The binder covers a patch of strands, lysine-bearing loops and neighbouring helices on a NERD domain-containing protein from Alphaproteobacteria.

Target sequence: MIVIDDLMASLAVRRPVFCSEADFQHELAYEIRKNDPNLNVRLEWPLTAPARGAIDVIVIGETRFALELKYLSKGFSTTLDGEPVTLKQHGAHDQRRYDVCKDVARMEAYADATGCGAGVLVLTNDPSYWQPRARADTVDAAFNLCDLRELTGSLAWHELAKPGTTKNREAALEIRGRYALAWQDYNRIDGKAGLFRYLWIPVALPARV

Starting minibinder, 76 residues: MTDEEAFKKIKKGWFFSDNEEGGIDLSRDSYEELLELRKQLISIIETLPEDSEDRFVMEDTLDYAEDVIESKEKLR

The predicted pose of the binder on its target:
């Protein structure tokens, strides 16, 4: 079984930063196999109807483990080992928070359908995801990813959220588990936004039937 | 690109995600384009109320642009 904290620690030594989510996904898959050559890894694993989309990473050993990934950056530029590093400003924090929570729900559905383990792994240098928010009444408050928050239950946009914000994200999200969110340090590179942290949300397995 | 066009483009990139490809990516801009963008952002910011969300977005984008400019200057 993969221990995500050990995986992230070893990956951080080799890859302190990524160029994109695809770079993160591929390098994570490589690191998994490097650390345990007996594991197989599949990327973009298609879900079977009625589920839609694909799972970013499937790890195959004695059992299967599904991972959904998010790589979110605050824009900045620095030099690392003599080379420039420029990160995109992702923005859209409310929609990104919703998308992370949706991935938790999707991974719960995967675990329900398969009996296999699953989880969501978020990597970011943007402290707005892990820091306490000054206002409790934001339209996206239900999707907050703040450190130490308990994530559970029916999550919906505030009724005052505008259609432009909620387009393609209108549905409330149903989280059956109960997760104490715990952000951990990944790495620190030189620069104003050089502190990277990750959030690991292993979803609760369903009760055996 | 006019200041108004820059303002609208940056707001669109900041407030709306259309997948991983959303957001603001200054890595592809030339040094000269970044210097012009910096001038535009400073001008735009001066027109915005101090506590407005739009001003925060433009100030954050300016900070990003200045980081990229500084990085390019170190390599010159």
């Amino acid at each position: 079984m993969i221990v995500i904290d050990d995986l992230m620690a070893s990956l951080a030594v080799r890859r302190p930063v990524f160029c994109s989510e695809a770079d993160f996904q591929h390098e994570l898959a490589y690191e998994i196999r490097k650390n345990d050559p007996n594991l197989n890894v599949r990327l973009e694993w298609p879900l079977t109807a009625p589920a839609r989309g694909a799972i970013d990473v499937i790890v195959i050993g004695e059992t299967r483990f599904a991972l959904e990934l998010k790589y979110l950056s605050k824009g900045f530029s620095t030099t690392l080992d003599g080379e420039p590093v420029t990160l995109k400003q992702h923005g859209a924090h409310d929609q990104r928070r919703y998308d992370v929570c949706k991935d938790v729900a999707r991974m719960e559905a995967y675990a329900d359908a398969t009996g296999c383990g699953a989880g969501v792994l978020v990597l970011t240098n943007d402290p707005s995801y892990w820091q306490p928010r000054a206002r409790a009444d934001t339209v996206d408050a239900a999707f907050n990813l703040c450190d130490l928050r308990e994530l559970t239950g029916s999550l919906a946009w505030h009724e005052l959220a505008k259609p432009g914000t909620t387009k393609n994200r209108e549905a409330a999200l149903e989280i059956r588990g109960r997760y104490a969110l715990a952000w951990q340090d990944y790495n620190r590179i030189d620069g104003k936004a050089g502190l990277f942290r990750y959030l690991w949300i292993p979803v609760a397995l369903p009760a055996r039937v | 690109m006019t200041d108004e066009e820059a303002f609208k483009k940056i707001k669109k990139g900041w407030f709306f995600s259309d997948n991983e490809e959303g957001g603001i990516d200054l890595s592809r801009d030339s040094y000269e384009e970044l210097l012009e963008l910096r001038k535009q952002l400073i001008s735009i910011i001066e027109t915005l109320p101090e506590d407005s969300e739009d001003r925060f977005v433009m100030e954050d984008t300016l900070d990003y642009a200045e980081d990229v400019i500084e990085s390019k200057e170190k390599l010159r």

At the start, the binder's third helix lies along target residues K74 to S77, its loop residue I24 pairs backbones with target Q89, and W14 in its first helix rests against target Q89 and H93. All structures here, and every verdict on whether a change helps or harms binding, are computed rather than measured. Each mutant is made from, and compared with, the best binder so far, called the incumbent.

## Mutant 1: D67A

What does D67A do to predicted binding?

Result: It strengthens it. In the third helix, D67 lies against target F76 and S77, whereas alanine only grazes S77. Binder Y64 exchanges contact with target F76 for K88, and binder G22 loses its backbone hydrogen bond to K88. The benefit may come from no longer burying an unpaired charge. D67A is carried forward.

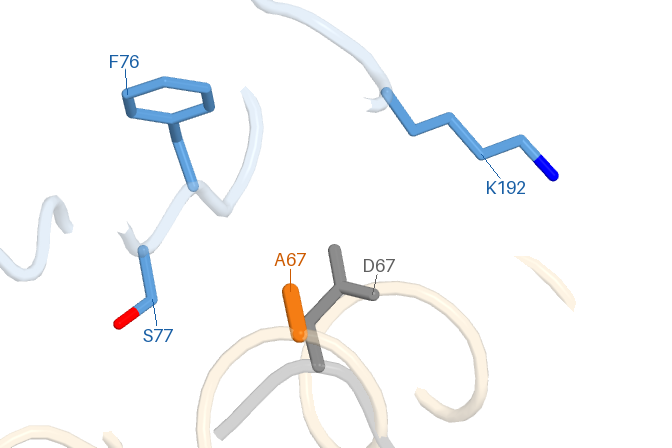
D67A beside target F76, S77 and K192, with the old side chain gray, the new one orange and target residues blue. Each close-up shows one of several predicted models, with close polar atoms joined by dashes; the discussion ignores those that don't recur across predictions.

## Mutant 2: G23T

What's G23T likely to do to binding?

Result: Likely diminish it. The loop glycine brushes target Q89, H90 and R96. Threonine settles against H90, but binder W14 loses contact with target G91, and binder S17 its backbone hydrogen bond to target R169. A branched side chain may suit this loop less well than flexible glycine, which stays.

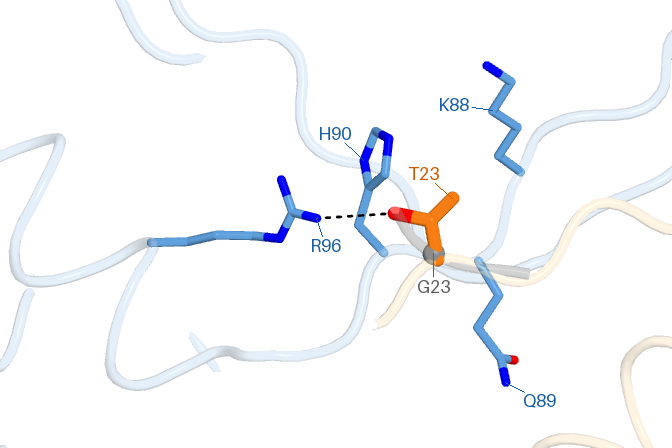
G23T with target K88, Q89, H90 and R96.

## Mutant 3: F16L and D25E

Is the F16L, D25E mutant predicted to strengthen or weaken binding?

Result: Predicted to weaken it greatly. In the incumbent's loop, F16 has no stable partner and D25 lies against target K88. The mutant cannot be placed reliably on the target, so neither change can be singled out. Both are dropped.

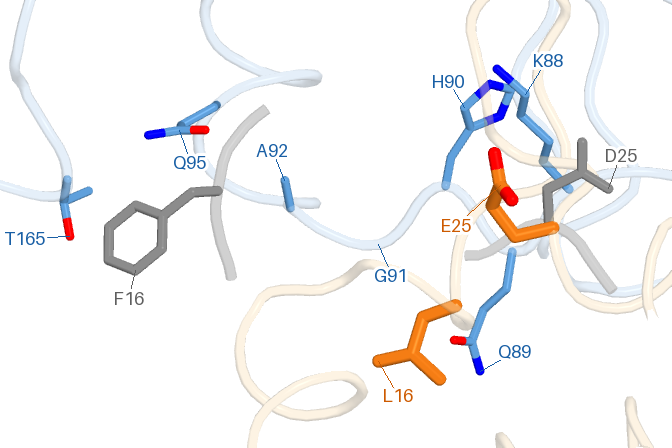
F16L and D25E overlaid on the incumbent's pose, near target K88 to A92, Q95 and T165.

## Mutant 4: D18L

What does D18L do to modelled binding?

Result: It weakens it sharply. Loop residue D18 only skims target R169, yet with leucine the binding arrangement becomes uncertain. So faint a contact does not explain the loss; perhaps aspartate helps shape the loop. The incumbent stands.

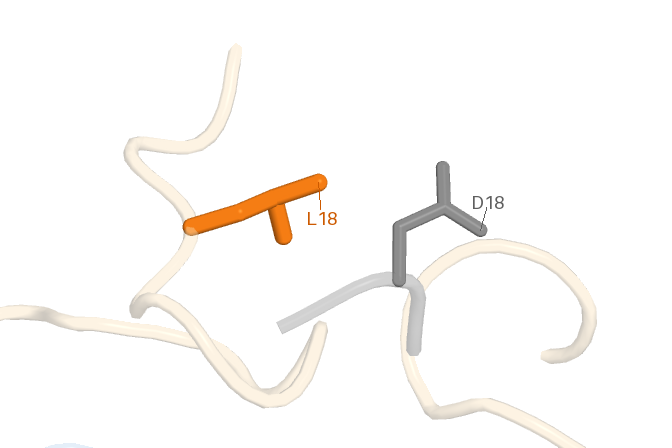
D18L overlaid on the incumbent's pose, with no target residue near enough to draw.

## Mutant 5: D60E

What's D60E likely to do to binding?

Result: Likely enhance it. In the third helix, D60 forms a salt bridge with target K74 and a hydrogen bond with Q89. Glutamate gives up that hydrogen bond but bridges both K74 and K192, presumably through its longer reach. The gain comes despite lost contacts from binder W14 and S17 to target G91 and R169, respectively. D60E joins the incumbent.

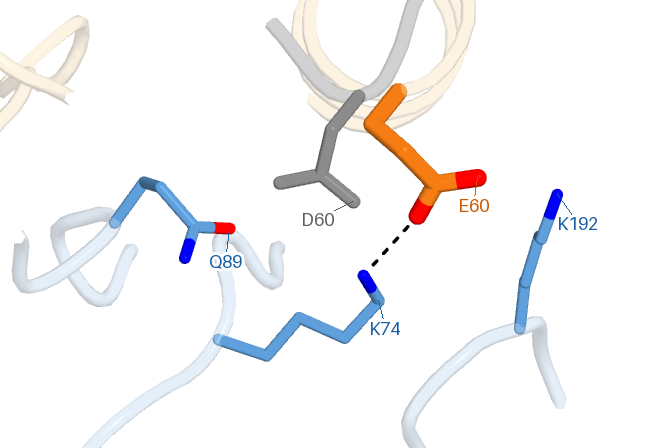
D60E with target K74, Q89 and K192.

## Mutant 6: G23H and S27L

Are G23H and S27L together predicted to strengthen or weaken binding?

Result: Predicted to weaken it severely. Beforehand, binder G23 lightly touches target Q89 to G91, and binder S27 rests on target T86. Afterwards, no dependable complex emerges. Added bulk at either loop position may be responsible, and neither change is kept.

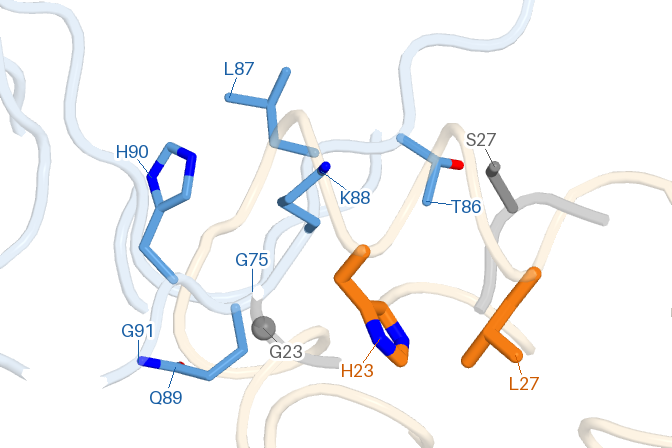
G23H and S27L overlaid on the incumbent's pose, near target G75 and T86 to G91.

## Mutant 7: W14L and G22Q

What do W14L and G22Q do to computed binding?

Result: They weaken it greatly. Leucine keeps tryptophan's contact with target Q89 and its backbone hydrogen bond to A92, but loses H93. In the loop, glutamine hydrogen-bonds to target R96, which glycine only grazes, while binder I24 stops packing against Q89. Losing the aromatic ring is a plausible cause, though it is not tested alone. Both changes are discarded.

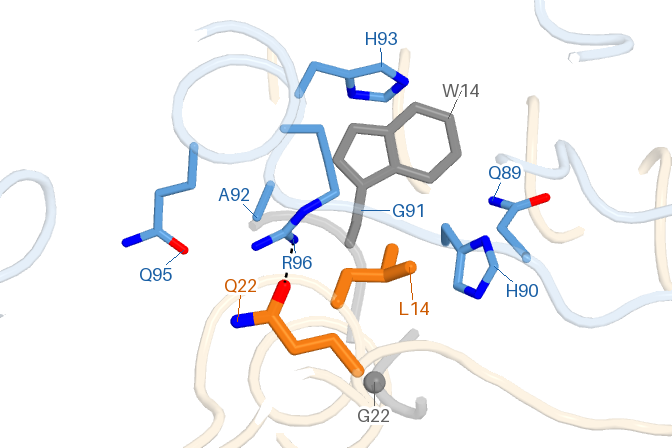
W14L and G22Q with target Q89 to H93, Q95 and R96.

## Mutant 8: W14V and S17W

What are W14V and S17W likely to do to binding?

Result: Likely diminish it a great deal. Valine holds none of W14's contacts with target Q89, A92 and H93. Loop residue S17 brushes target A92, Q95 and R96, but tryptophan there finds no lasting partner. A new hydrogen bond from binder T61 to target Q89 appears to be poor compensation. The incumbent remains.

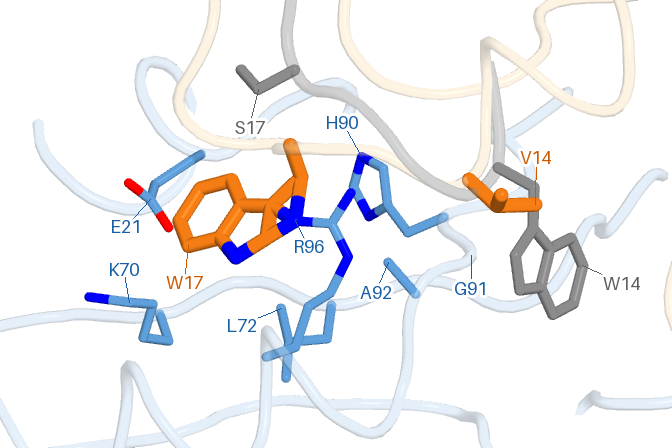
W14V and S17W, with the old binder overlaid on the new pose, near target E21, K70, L72, H90 to A92 and R96.

## Mutant 9: E21D and V68L

Is the E21D, V68L mutant predicted to bind more strongly or more weakly?

Result: Predicted to bind much more weakly. Either acid at binder loop position 21 hardly reaches target K88. In the third helix, V68 rests on target S77, whereas leucine meets T86. Farther along, binder S71 and L75 lose their holds on target T78 and P84, suggesting that leucine displaces the helix end. Neither change is retained.

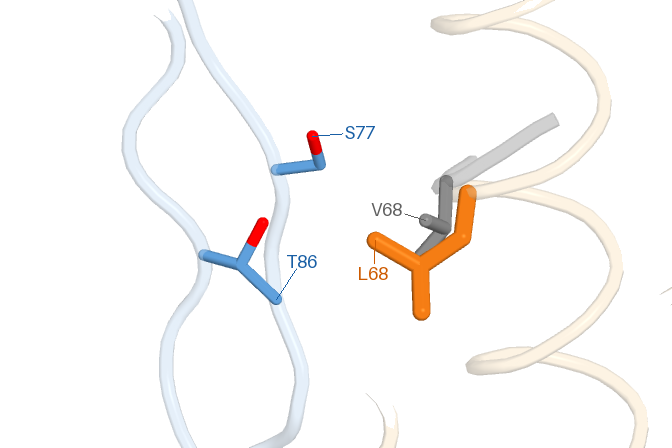
V68L with target S77 and T86.

## Mutant 10: L26A and Y64H

What do L26A and Y64H do to predicted binding?

Result: They weaken it drastically. Loop residue L26 merely skims target T86, but Y64, in the third helix, nestles among target G75, F76 and T86 to Q89 and hydrogen-bonds to the L87 backbone. The mutant has no trustworthy placement. Histidine may be too short for this niche, although L26A could also contribute. Both are set aside.

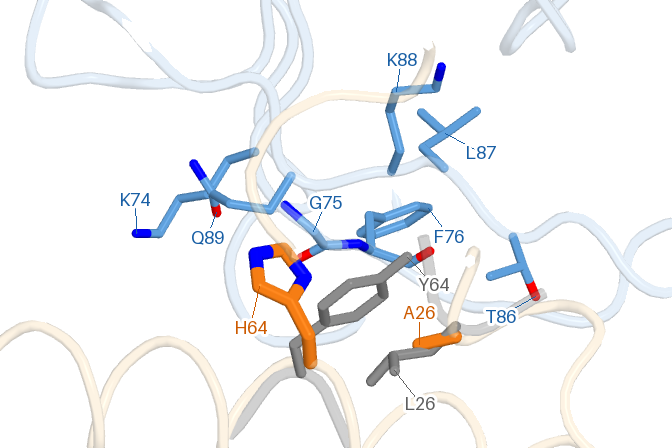
Y64H and L26A overlaid on the incumbent's pose, near target K74 to F76 and T86 to Q89.

## Mutant 11: W14Y and E60D

What are W14Y and E60D likely to do to binding?

Result: Likely diminish it. Tyrosine preserves tryptophan's contacts with target Q89, A92 and H93, while aspartate keeps the salt bridge to target K74 but loses K192. Reversing the earlier D60E gain could account for the decline, leaving tyrosine's own effect unclear. W14 and E60 stay.

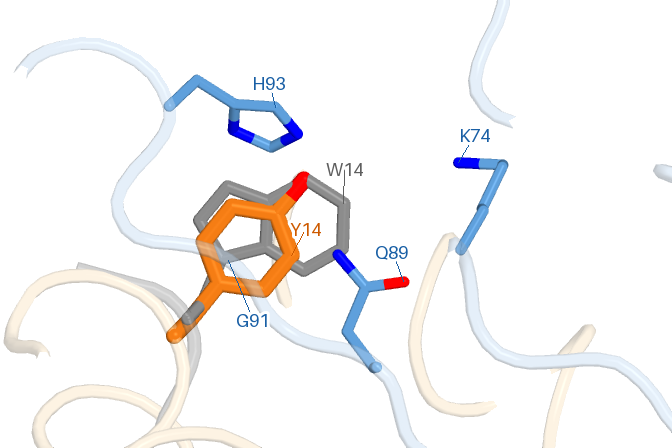
W14Y with target K74, Q89, G91 and H93.

## Mutant 12: E21R and D25Y

Are E21R and D25Y expected to strengthen or weaken binding?

Result: Expected to weaken it greatly. In the binder's loop, E21 grazes target K88 and D25 lies against it. With both acids replaced, the complex cannot be modelled with confidence. Losing negative charge beside that lysine is one possible reason. The incumbent is unchanged.

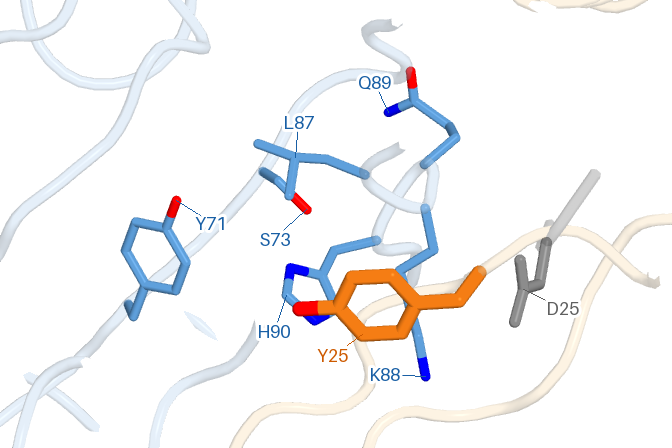
D25Y overlaid on the incumbent's pose, near target Y71, S73 and L87 to H90.

## Mutant 13: D29Q and E46K

What do D29Q and E46K do to modelled binding?

Result: They weaken it severely. Neither D29 in the loop nor E46 in the second helix touches the target consistently, yet the mutant's position on it becomes unclear. The contacts offer no explanation, though a less negative binder may suit this basic patch poorly. Both changes are dropped.

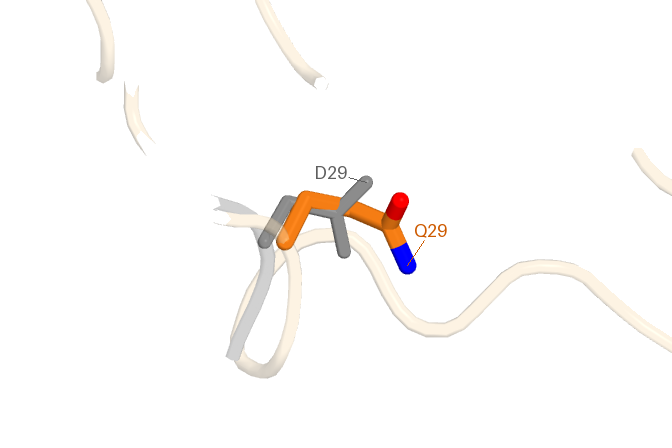
D29Q overlaid on the incumbent's pose, with no target residue close enough to show.

## Mutant 14: L26F and S71T

What are L26F and S71T likely to do to binding?

Result: Likely enhance it. Loop position 26 only brushes target T86 with either side chain. In the third helix, threonine keeps serine's hydrogen bond to the target T78 backbone, adds one to S77 and lies against P84, plausibly through its extra methyl group. The contacts point toward S71T, but the changes are not separated, and both are carried forward.

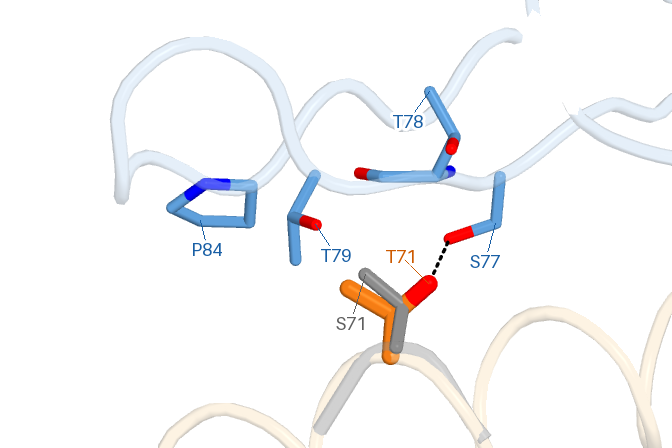
S71T with target S77, T78, T79 and P84.

## Mutant 15: S17G

Is the S17G mutant predicted to strengthen or weaken binding?

Result: Neither; predicted binding stays about the same. In this incumbent's loop, S17 hydrogen-bonds to target R96, whereas glycine only skims G91, A92 and R96. That bond may add little, or glycine's flexibility may offset its loss. Serine stays.

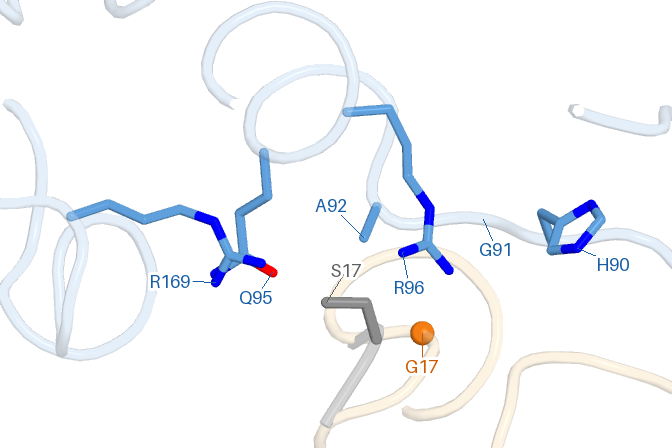
S17G with target H90 to A92, Q95, R96 and R169.

## Mutant 16: F16D and D63E

What do F16D and D63E do to computed binding?

Result: They strengthen it. Loop residue F16 grazes target A92, while aspartate there makes a backbone hydrogen bond with target R96. In the third helix, either acid at position 63 lies against target K192 and forms a salt bridge. Binder W14 and S17 gain contacts with target G91, Q95 and R96, though binder I24 and Y64 lose some packing. An acidic loop may settle better beside R96, but neither change is isolated. Both are kept.

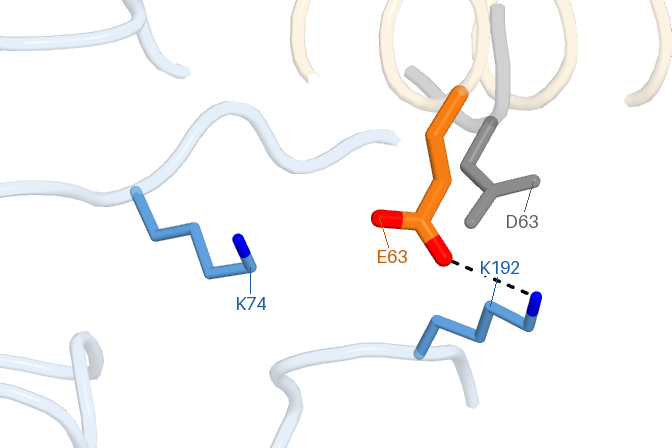
D63E with target K74 and K192.

## The final design

The best design combines F16D, L26F, D60E, D63E, D67A and S71T. It is predicted to bind far better than the start, with a confidently modelled interface.

Final sequence: MTDEEAFKKIKKGWFDSDNEEGGIDFSRDSYEELLELRKQLISIIETLPEDSEDRFVMEETLEYAEAVIETKEKLR

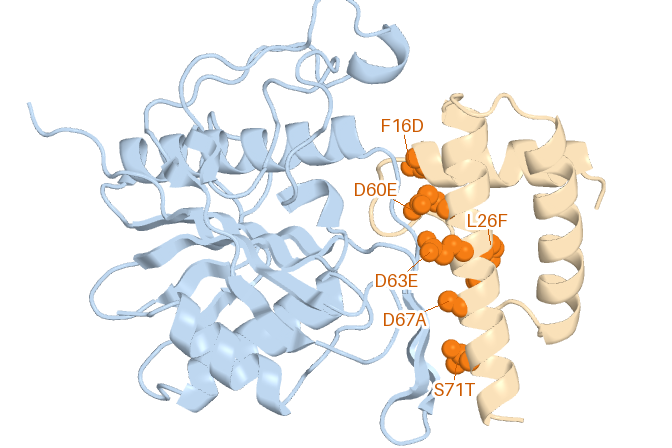
The final complex, with the target pale blue, the binder pale orange and side chains that differ from the start as orange spheres.

## What this target wants

The predictions favor two aromatic anchors on the binder: W14 against target Q89, G91 and H93, and Y64 between target G75 and T86 to Q89. Along the third helix, they favor glutamate at 60 and an acid at 63, facing target K74 and K192. Near target S77, compact side chains fare best: alanine rather than aspartate at 67, valine at 68 and threonine at 71.

The binder's loop meets target K88, Q89, H90 and R96 largely through backbone hydrogen bonds, and the favored version keeps glycines at 22 and 23 and acids at 16, 18, 21 and 25. The predictions discourage crowding those glycines, shrinking the aromatic anchors or removing the loop's acids, although much of that evidence comes from paired changes.